Biochemist: The target is a transporter-associated domain-containing protein from Megamonas funiformis, with this sequence: MPSIDDEDEDPQIIERQDGTWLVDGLISIEEFKEKFDIEELPEEDRDHFHTLGGFVVSYLGHIPTASEHFVWDEFRFEVVDMDRVRVDKILITRIPAPEEPLE

The starting design is a 76-residue minibinder: DRAYRRPLYFIFRNIEKNGYSPEDFLDLLEDFFSREQIERMKKEGIFERAVEKFADNLSEDEIAFFREQIEVVLNQ

Backbone model:
């Protein structure tokens, strides 16, 4: 039995040494959700997007430039690279729990 | 099919606003719809109906631009 059947890494998702993730914007939303154990992305029932890049563009409300970012749940999404009008690479960072509001 | 209108309007406005090409329109469609959905949208006339629904919010030049983009999609 060849050992190559046991791939450890999806080529569209690269974990960096600092624990962040560089993710291809073309990855499907379903594959992204499975990788990060996400049940449902914000407004998924009311909006329509197919790729992670599509989600990012939809969330931001415009076609971004590199360095634009947002935080949702425990994740920070930063646009790292654009391929013309499409988001090509997104940096995913797990955000520490936000400060609790007083009371 | 109401779910398709919001992404289509977003795409149209951003392509027109930024001067992007018809090829950019095709690329953005794949961020919002699968290829199977796009083919179904072509067959069901969804693109054409979306422009009709958008018309009240668009200038004549914008409507002509959106129809041109749709022609590119339909001829793929």
């Amino acid at each position: 039995m060849p050992s190559i059947d046991d791939e450890d890494e999806d080529p569209q998702i690269i974990e960096r040494q600092d624990g962040t993730w560089l993710v291809d914007g073309l990855i499907s939303i379903e594959e992204f959700k499975e990788k990060f154990d996400i049940e449902e992305l914000p407004e998924e029932d009311r909006d329509h997007f197919h790729t992670l890049g599509g989600f990012v563009v939809s969330y931001l409300g415009h076609i971004p430039t590199a360095s634009e970012h947002f935080v949702w749940d425990e994740f920070r999404f930063e646009v790292v690279d654009m391929d013309r009008v499409r988001v090509d690479k997104i940096l995913i960072t797990r955000i520490p729990a936000p400060e609790e509001p007083l009371e | 099919d109401r779910a398709y209108r919001r992404p289509l309007y977003f795409i149209f406005r951003n392509i027109e606003k930024n001067g992007y090409s018809p090829e950019d329109f095709l690329d953005l469609l794949e961020d919002f719809f699968s290829r199977e959905q796009i083919e179904r949208m072509k067959k069901e006339g969804i693109f054409e109906r979306a422009v009709e629904k958008f018309a009240d919010n668009l200038s004549e030049d914008e409507i002509a631009f959106f129809r041109e983009q749709i022609e590119v999609v339909l001829n793929q």

How does it sit on the target?

Structural biologist: All structures and binding changes here come from computation, not measurement. The binder mainly uses its first two helices. On helix 1, R6 forms a salt bridge with target D47, while F10 and N14 cover target V57 and the G61 to I63 loop. On helix 2, D24, D27, E30 and D31 face the target's R84 to R86 stretch, and F32 rests against target F49.

Biochemist: What happens with F10->E + E23->Q + F32->L?

Structural biologist: That candidate comes out behind in the prediction. Glutamate gives up F10's contacts with target V57, G61 and H62, and leucine only grazes target H48 to H50. Position 23 loses a faint contact with target R84, and binder R6's salt bridge goes too. Removing the aromatic rings is the likely cost, though the substitutions are not separated.

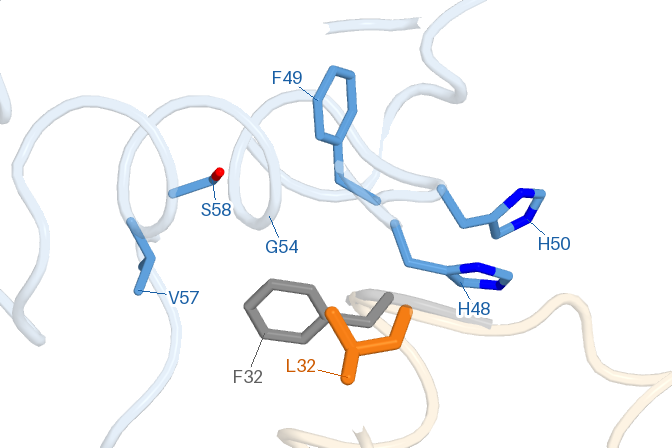
Binder F32->L near target H48, F49 and H50, with the old side chain gray, the new one orange and target residues blue. Throughout, dashed lines are the polar contacts of just the one model drawn; only those that persist from model to model count as bonds in the text.

Biochemist: And N14->Q, on helix 1?

Structural biologist: Computed binding goes up, making this the incumbent, the design that subsequent substitutions build on. Asparagine lies against target I63. Glutamine keeps that contact, adds target H62 and hydrogen-bonds to the I63 backbone. Its extra methylene probably brings the amide within reach, outweighing some contacts lost elsewhere.

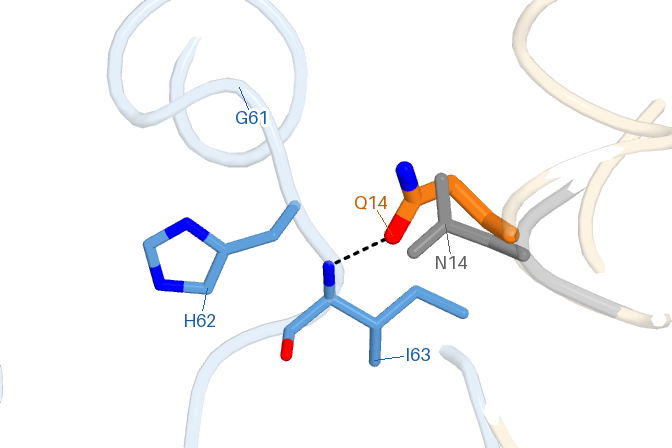
Binder N14->Q beside target G61, H62 and I63.

Biochemist: How about D24->L + F33->E?

Structural biologist: It is a large predicted loss. Leucine still touches target V85 but cannot replace D24's salt bridge with target R84. In the loop after helix 2, glutamate trades F33's packing against target H48 for a glancing contact with H50. Either loss could matter.

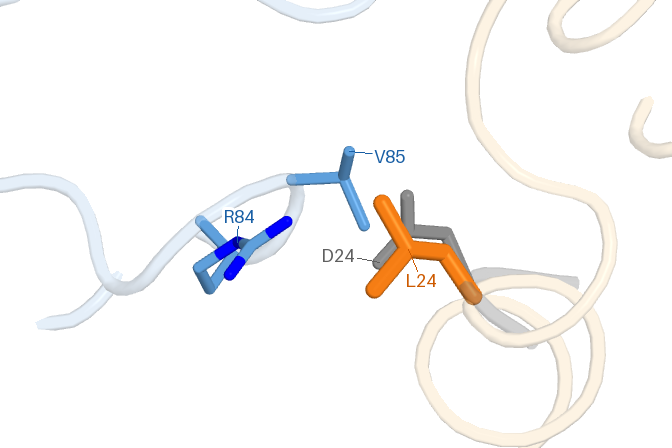
Binder D24->L with target R84 and V85.

Biochemist: What does D27->T do on helix 2?

Structural biologist: The candidate is predicted to bind more weakly. Threonine lies against target V85 and R86, but the hydrogen bond from this position's backbone to R86 disappears, as does binder Q14's bond to target I63. A beta-branched residue may shift how the helix sits.

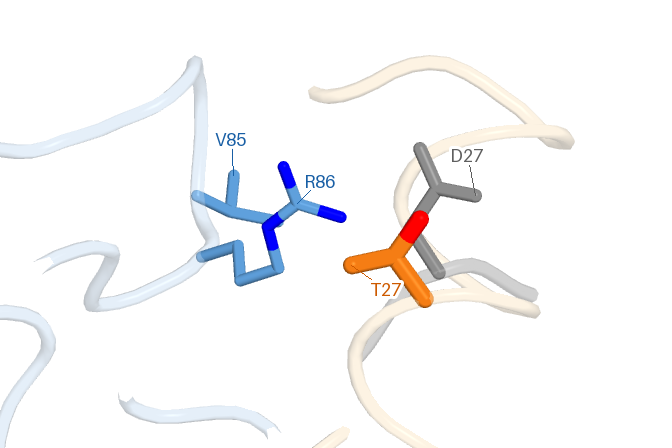
Binder D27->T next to target V85 and R86.

Biochemist: And R6->N + F10->Q + F32->S?

Structural biologist: Computed binding goes down sharply. N6 lacks the salt bridge to target D47, and Q10 leaves target V57 and G61. S32 makes a backbone hydrogen bond to target H48 but loses the ring's packing against H48 and F49. These neutral polar groups seem poor replacements for a charge and two rings.

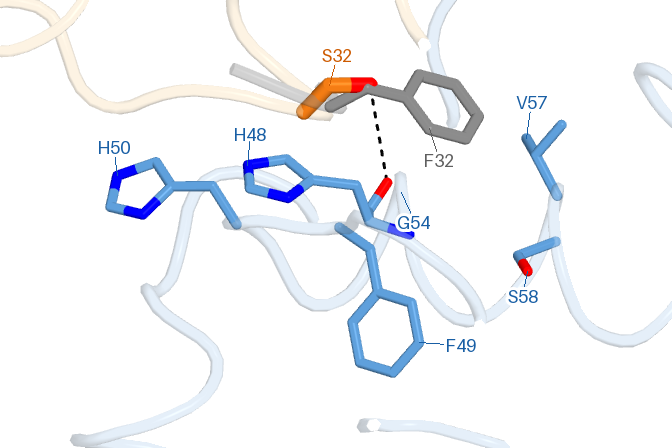
Binder F32->S near target H48, F49, G54 and V57.

Biochemist: What about L8->V, on helix 1?

Structural biologist: It is predicted to be deleterious. Neither side chain has a lasting contact with the target. Elsewhere, binder D27 even gains a salt bridge with target R84, so the contacts do not explain the result.

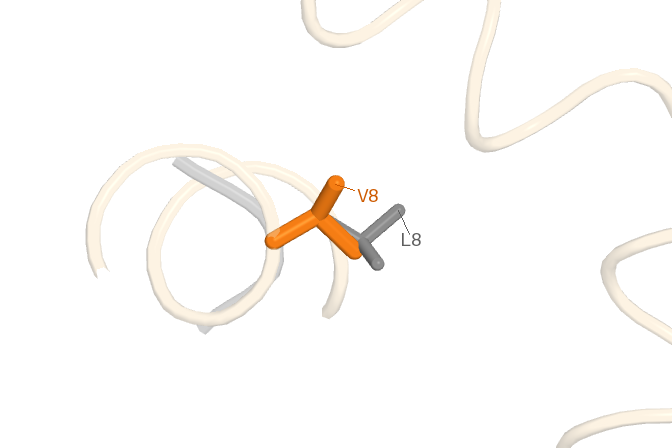
Binder L8->V, with no target residue close enough to draw.

Biochemist: How does F10->I + D27->N fare?

Structural biologist: It comes out far behind in the prediction. Isoleucine only brushes target V57 and G61, where phenylalanine sits snugly. Asparagine preserves position 27's contacts with target R86 but removes a negative charge beside that arginine. Shorter reach and weaker electrostatic attraction may both contribute.

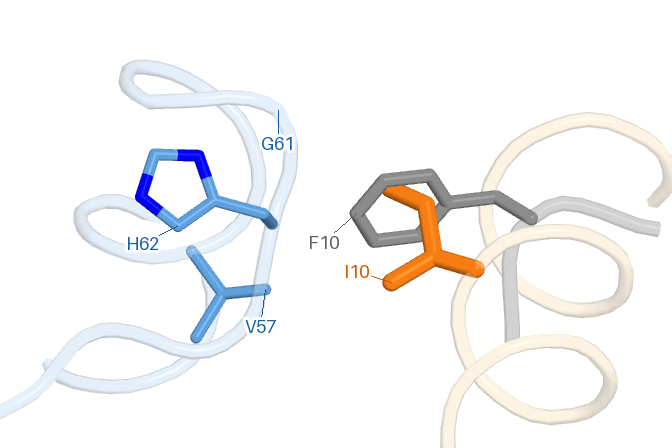
Binder F10->I facing target V57, G61 and H62.

Biochemist: And F10->L + S21->H?

Structural biologist: That pair gives a predicted loss. Leucine still meets target V57 and G61, though perhaps less fully than a flat ring. In the loop before helix 2, histidine loses serine's marginal contact with target R84. Neither change can be singled out.

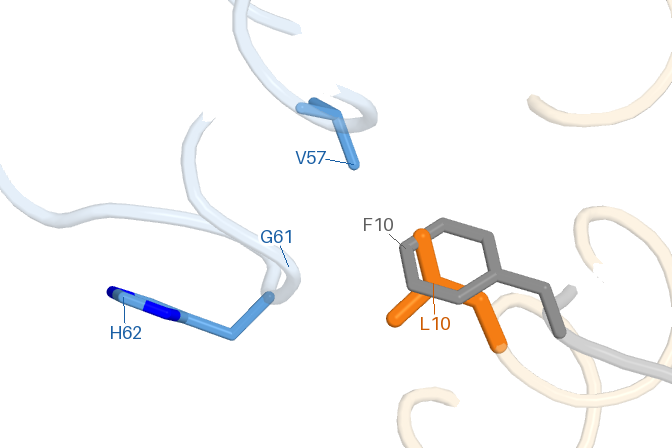
Binder F10->L beside target V57, G61 and H62.

Biochemist: What about Q76->N, at the binder's C-terminus?

Structural biologist: It is predicted to be neutral. Neither amide engages the target, so shortening the side chain presumably matters little. The incumbent still carries only N14->Q.

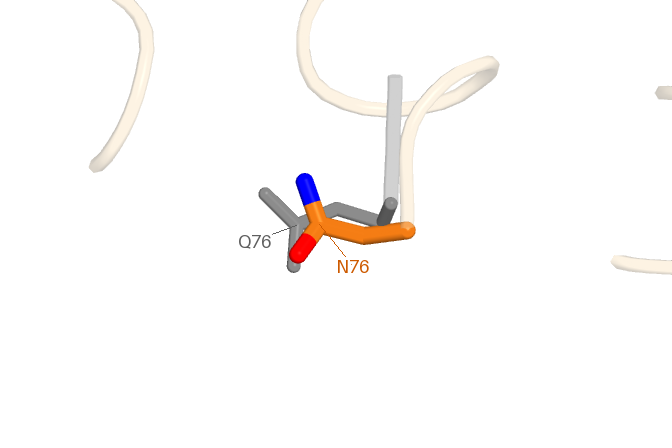
Binder Q76->N, with no target residue near enough to show.

Biochemist: What comes of I15->K + F32->I?

Structural biologist: The candidate is predicted to bind much more weakly. On helix 1, lysine drops I15's light contact with target V85 and puts a charge at a hydrophobic position. I32 retains target H48 but loses F49, suggesting that hydrophobicity alone does not replace the ring. Binder Q14 also loses its hydrogen bond to target I63.

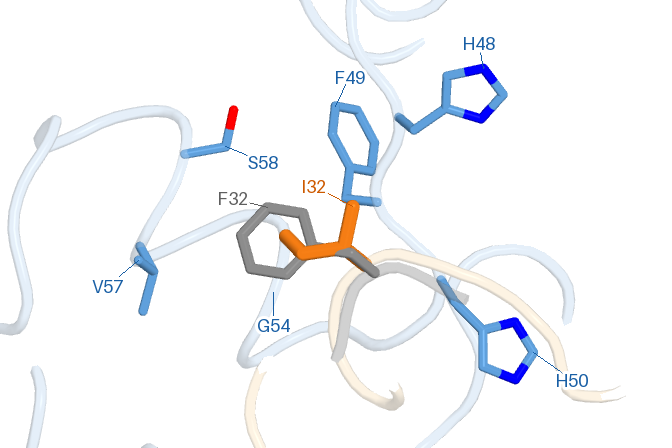
Binder F32->I near target H48, F49 and H50.

Biochemist: And L28->W + E30->W + F33->Y?

Structural biologist: Computed binding goes down. On helix 2, L28's contact with target I63 and E30's salt bridge with target R86 give way to tryptophans that merely skim the surface. Tyrosine keeps F33's contact with target H48. The added bulk apparently fails to repay the lost interactions.

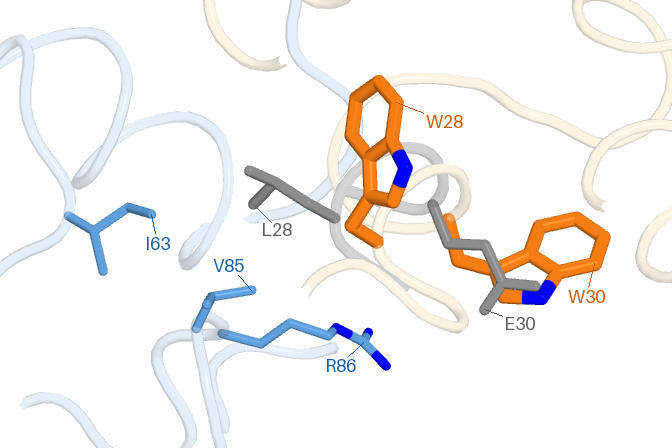
Binder L28->W + E30->W with target I63, V85 and R86.

Biochemist: How about S34->N, in the loop after helix 2?

Structural biologist: The prediction puts it behind the incumbent. Both residues rest against target H50, but binder Q14 loses its contact with target H62 and its hydrogen bond to I63. The larger side chain might nudge the whole binder, although the local contact offers no explanation.

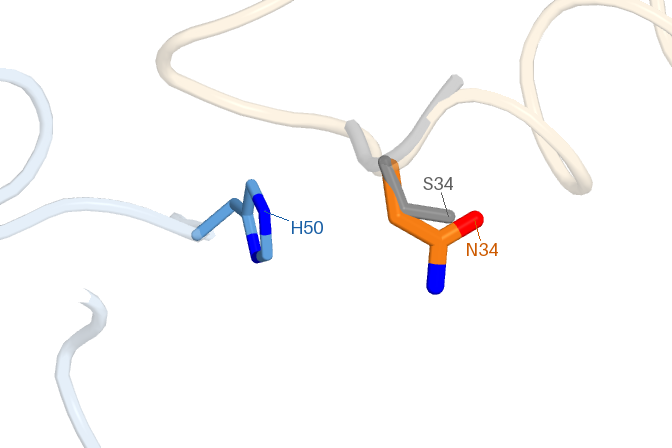
Binder S34->N beside target H50.

Biochemist: What happens with F10->R + D27->Y + E30->R?

Structural biologist: Together they are predicted to be strongly deleterious. R10 abandons target V57 and G61. Y27 and R30 reach target I4, but position 27's hydrogen bond and position 30's salt bridge to target R86 vanish. Removing two acids and adding a positive charge probably suits that arginine poorly.

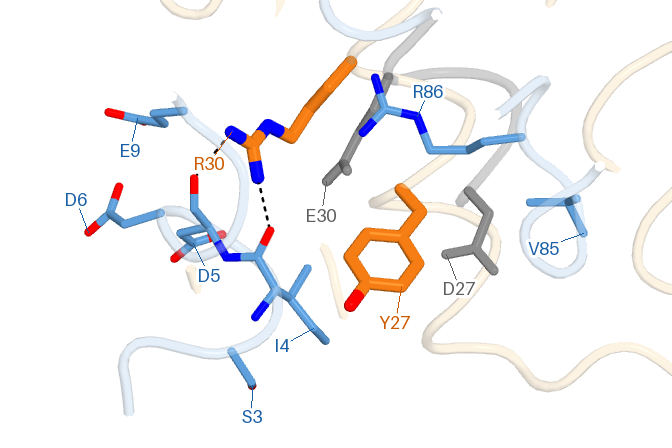
Binder D27->Y + E30->R near target I4, V85 and R86.

Biochemist: And A3->N + P7->I + Q76->N?

Structural biologist: This candidate comes out ahead in the prediction, and all three substitutions join the incumbent. Early in helix 1, N3 hydrogen-bonds to the backbone of target R46, where alanine has no stable contact. I7 settles against target H48, which proline only grazes, and binder Q37 regains a hydrogen bond to H48. Removing proline may also steady the helix. Since Q76->N alone is predicted to be neutral, the gain probably lies with one or both of the others.

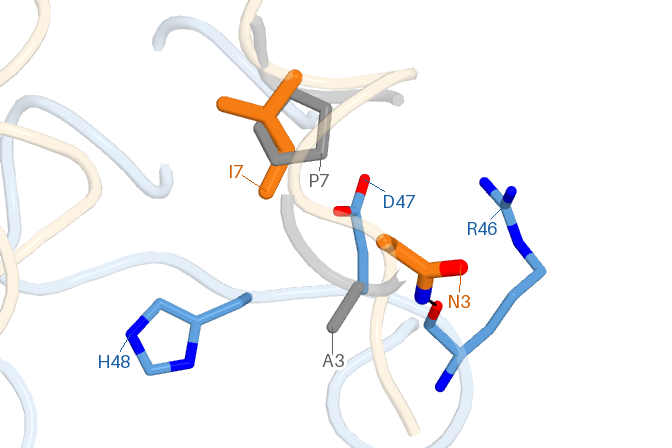
Binder A3->N + P7->I alongside target R46, D47 and H48.

Biochemist: What does Q37->R do on helix 3?

Structural biologist: Computed binding is essentially unchanged, so the incumbent keeps Q37. Arginine loses the hydrogen bond to target H48, and binder N3 loses its bond to target R46. That suggests neither bond is essential.

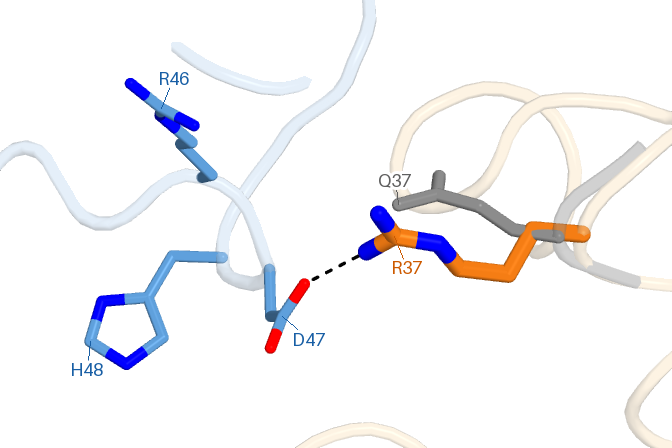
Binder Q37->R near target R46, D47 and H48.

Biochemist: What about F10->L by itself?

Structural biologist: The predicted loss is large. Here phenylalanine spans target V57, G61 and H62, while leucine retains only G61. Binder E30's salt bridge to target R86 and S34's contact with target H50 also go. This isolates position 10, and suggests that its broad ring helps seat the wider interface.

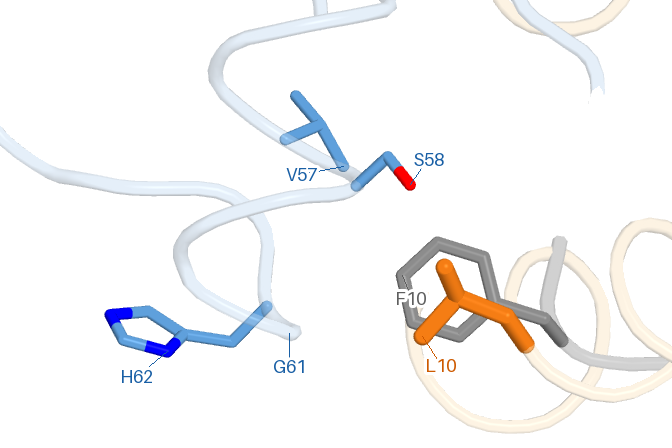
Binder F10->L with target V57, S58, G61 and H62.

Biochemist: How does L8->V + N57->E fare?

Structural biologist: It is predicted to bind more tightly and becomes the incumbent. Neither position 8 nor position 57, on helix 4, holds onto the target before or after, though binder Y4 now leans against target H48. The effect is presumably indirect. L8->V alone gives a predicted loss, but on an earlier incumbent, so N57->E cannot simply take the credit.

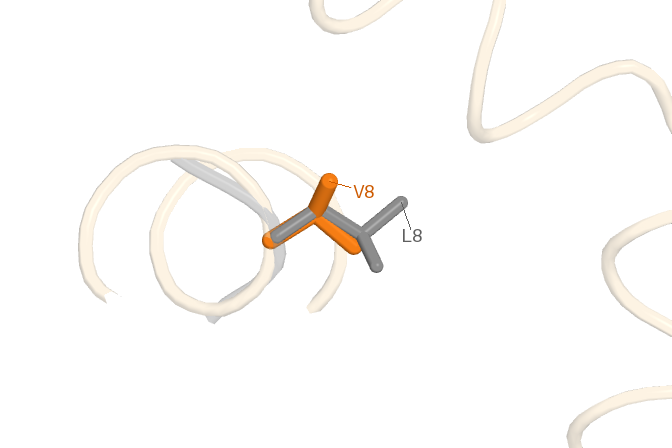
Binder L8->V, with no target residue within drawing distance.

Biochemist: And F10->L + F32->H?

Structural biologist: Computed binding falls steeply. L10 loses hold of target V57 and G61. H32 hydrogen-bonds with target H48 but gives up phenylalanine's packing against F49, G54 and V57. A more polar ring seems ill suited to that patch, although F10->L could account for the drop by itself.

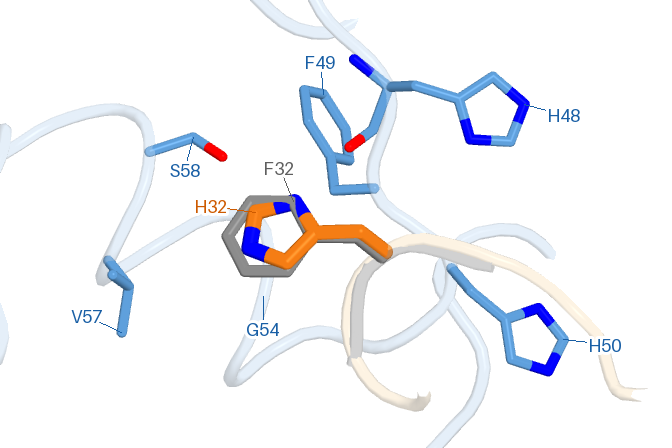
Binder F32->H near target H48, F49, G54 and V57.

Biochemist: Which design is best overall?

Structural biologist: The incumbent carrying A3->N + P7->I + L8->V + N14->Q + N57->E + Q76->N. It is predicted to bind far more tightly than the start, with a confidently modelled interface. Its sequence is: DRNYRRIVYFIFRQIEKNGYSPEDFLDLLEDFFSREQIERMKKEGIFERAVEKFADELSEDEIAFFREQIEVVLNN

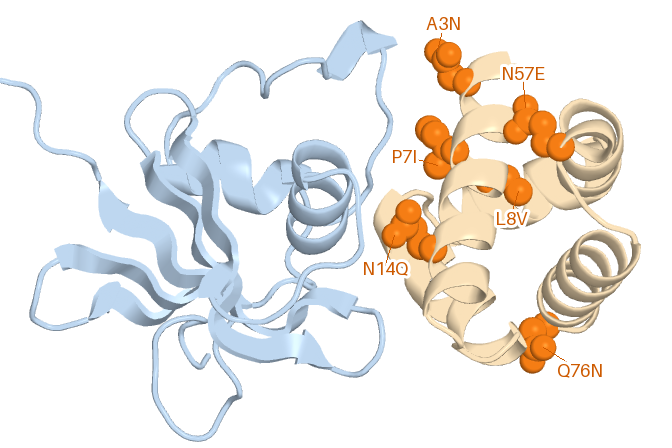
The whole final complex, with the target pale blue, the binder pale orange and side chains that differ from the start as orange spheres.

Biochemist: So what does this target want from a binder?

Structural biologist: The predictions favor phenylalanine at binder position 10, over target V57 and G61, and at 32, against target F49, G54 and V57. The evidence is firmer for F10, since F32 only changes alongside other residues. They also favor glutamine at 14, long enough to reach the backbone of target I63.

Along helix 2, they favor an acidic face, with D24, D27, E30 and D31 meeting target R84 and R86. Binder D31 also hydrogen-bonds with target H50 and T51, though no candidate varies it. Nonpolar and aromatic side chains complete the modelled interface: binder Y4, I7 and F33 surround target H48, while I15, Y20 and L28 cover target I63 and V85.

The predictions disfavor candidates that exchange F10 or F32 for aliphatic or polar residues, strip acids from helix 2, or enlarge S34 to asparagine. Even positions off the interface can shift computed binding, so each substitution needs judging in the design that carries it.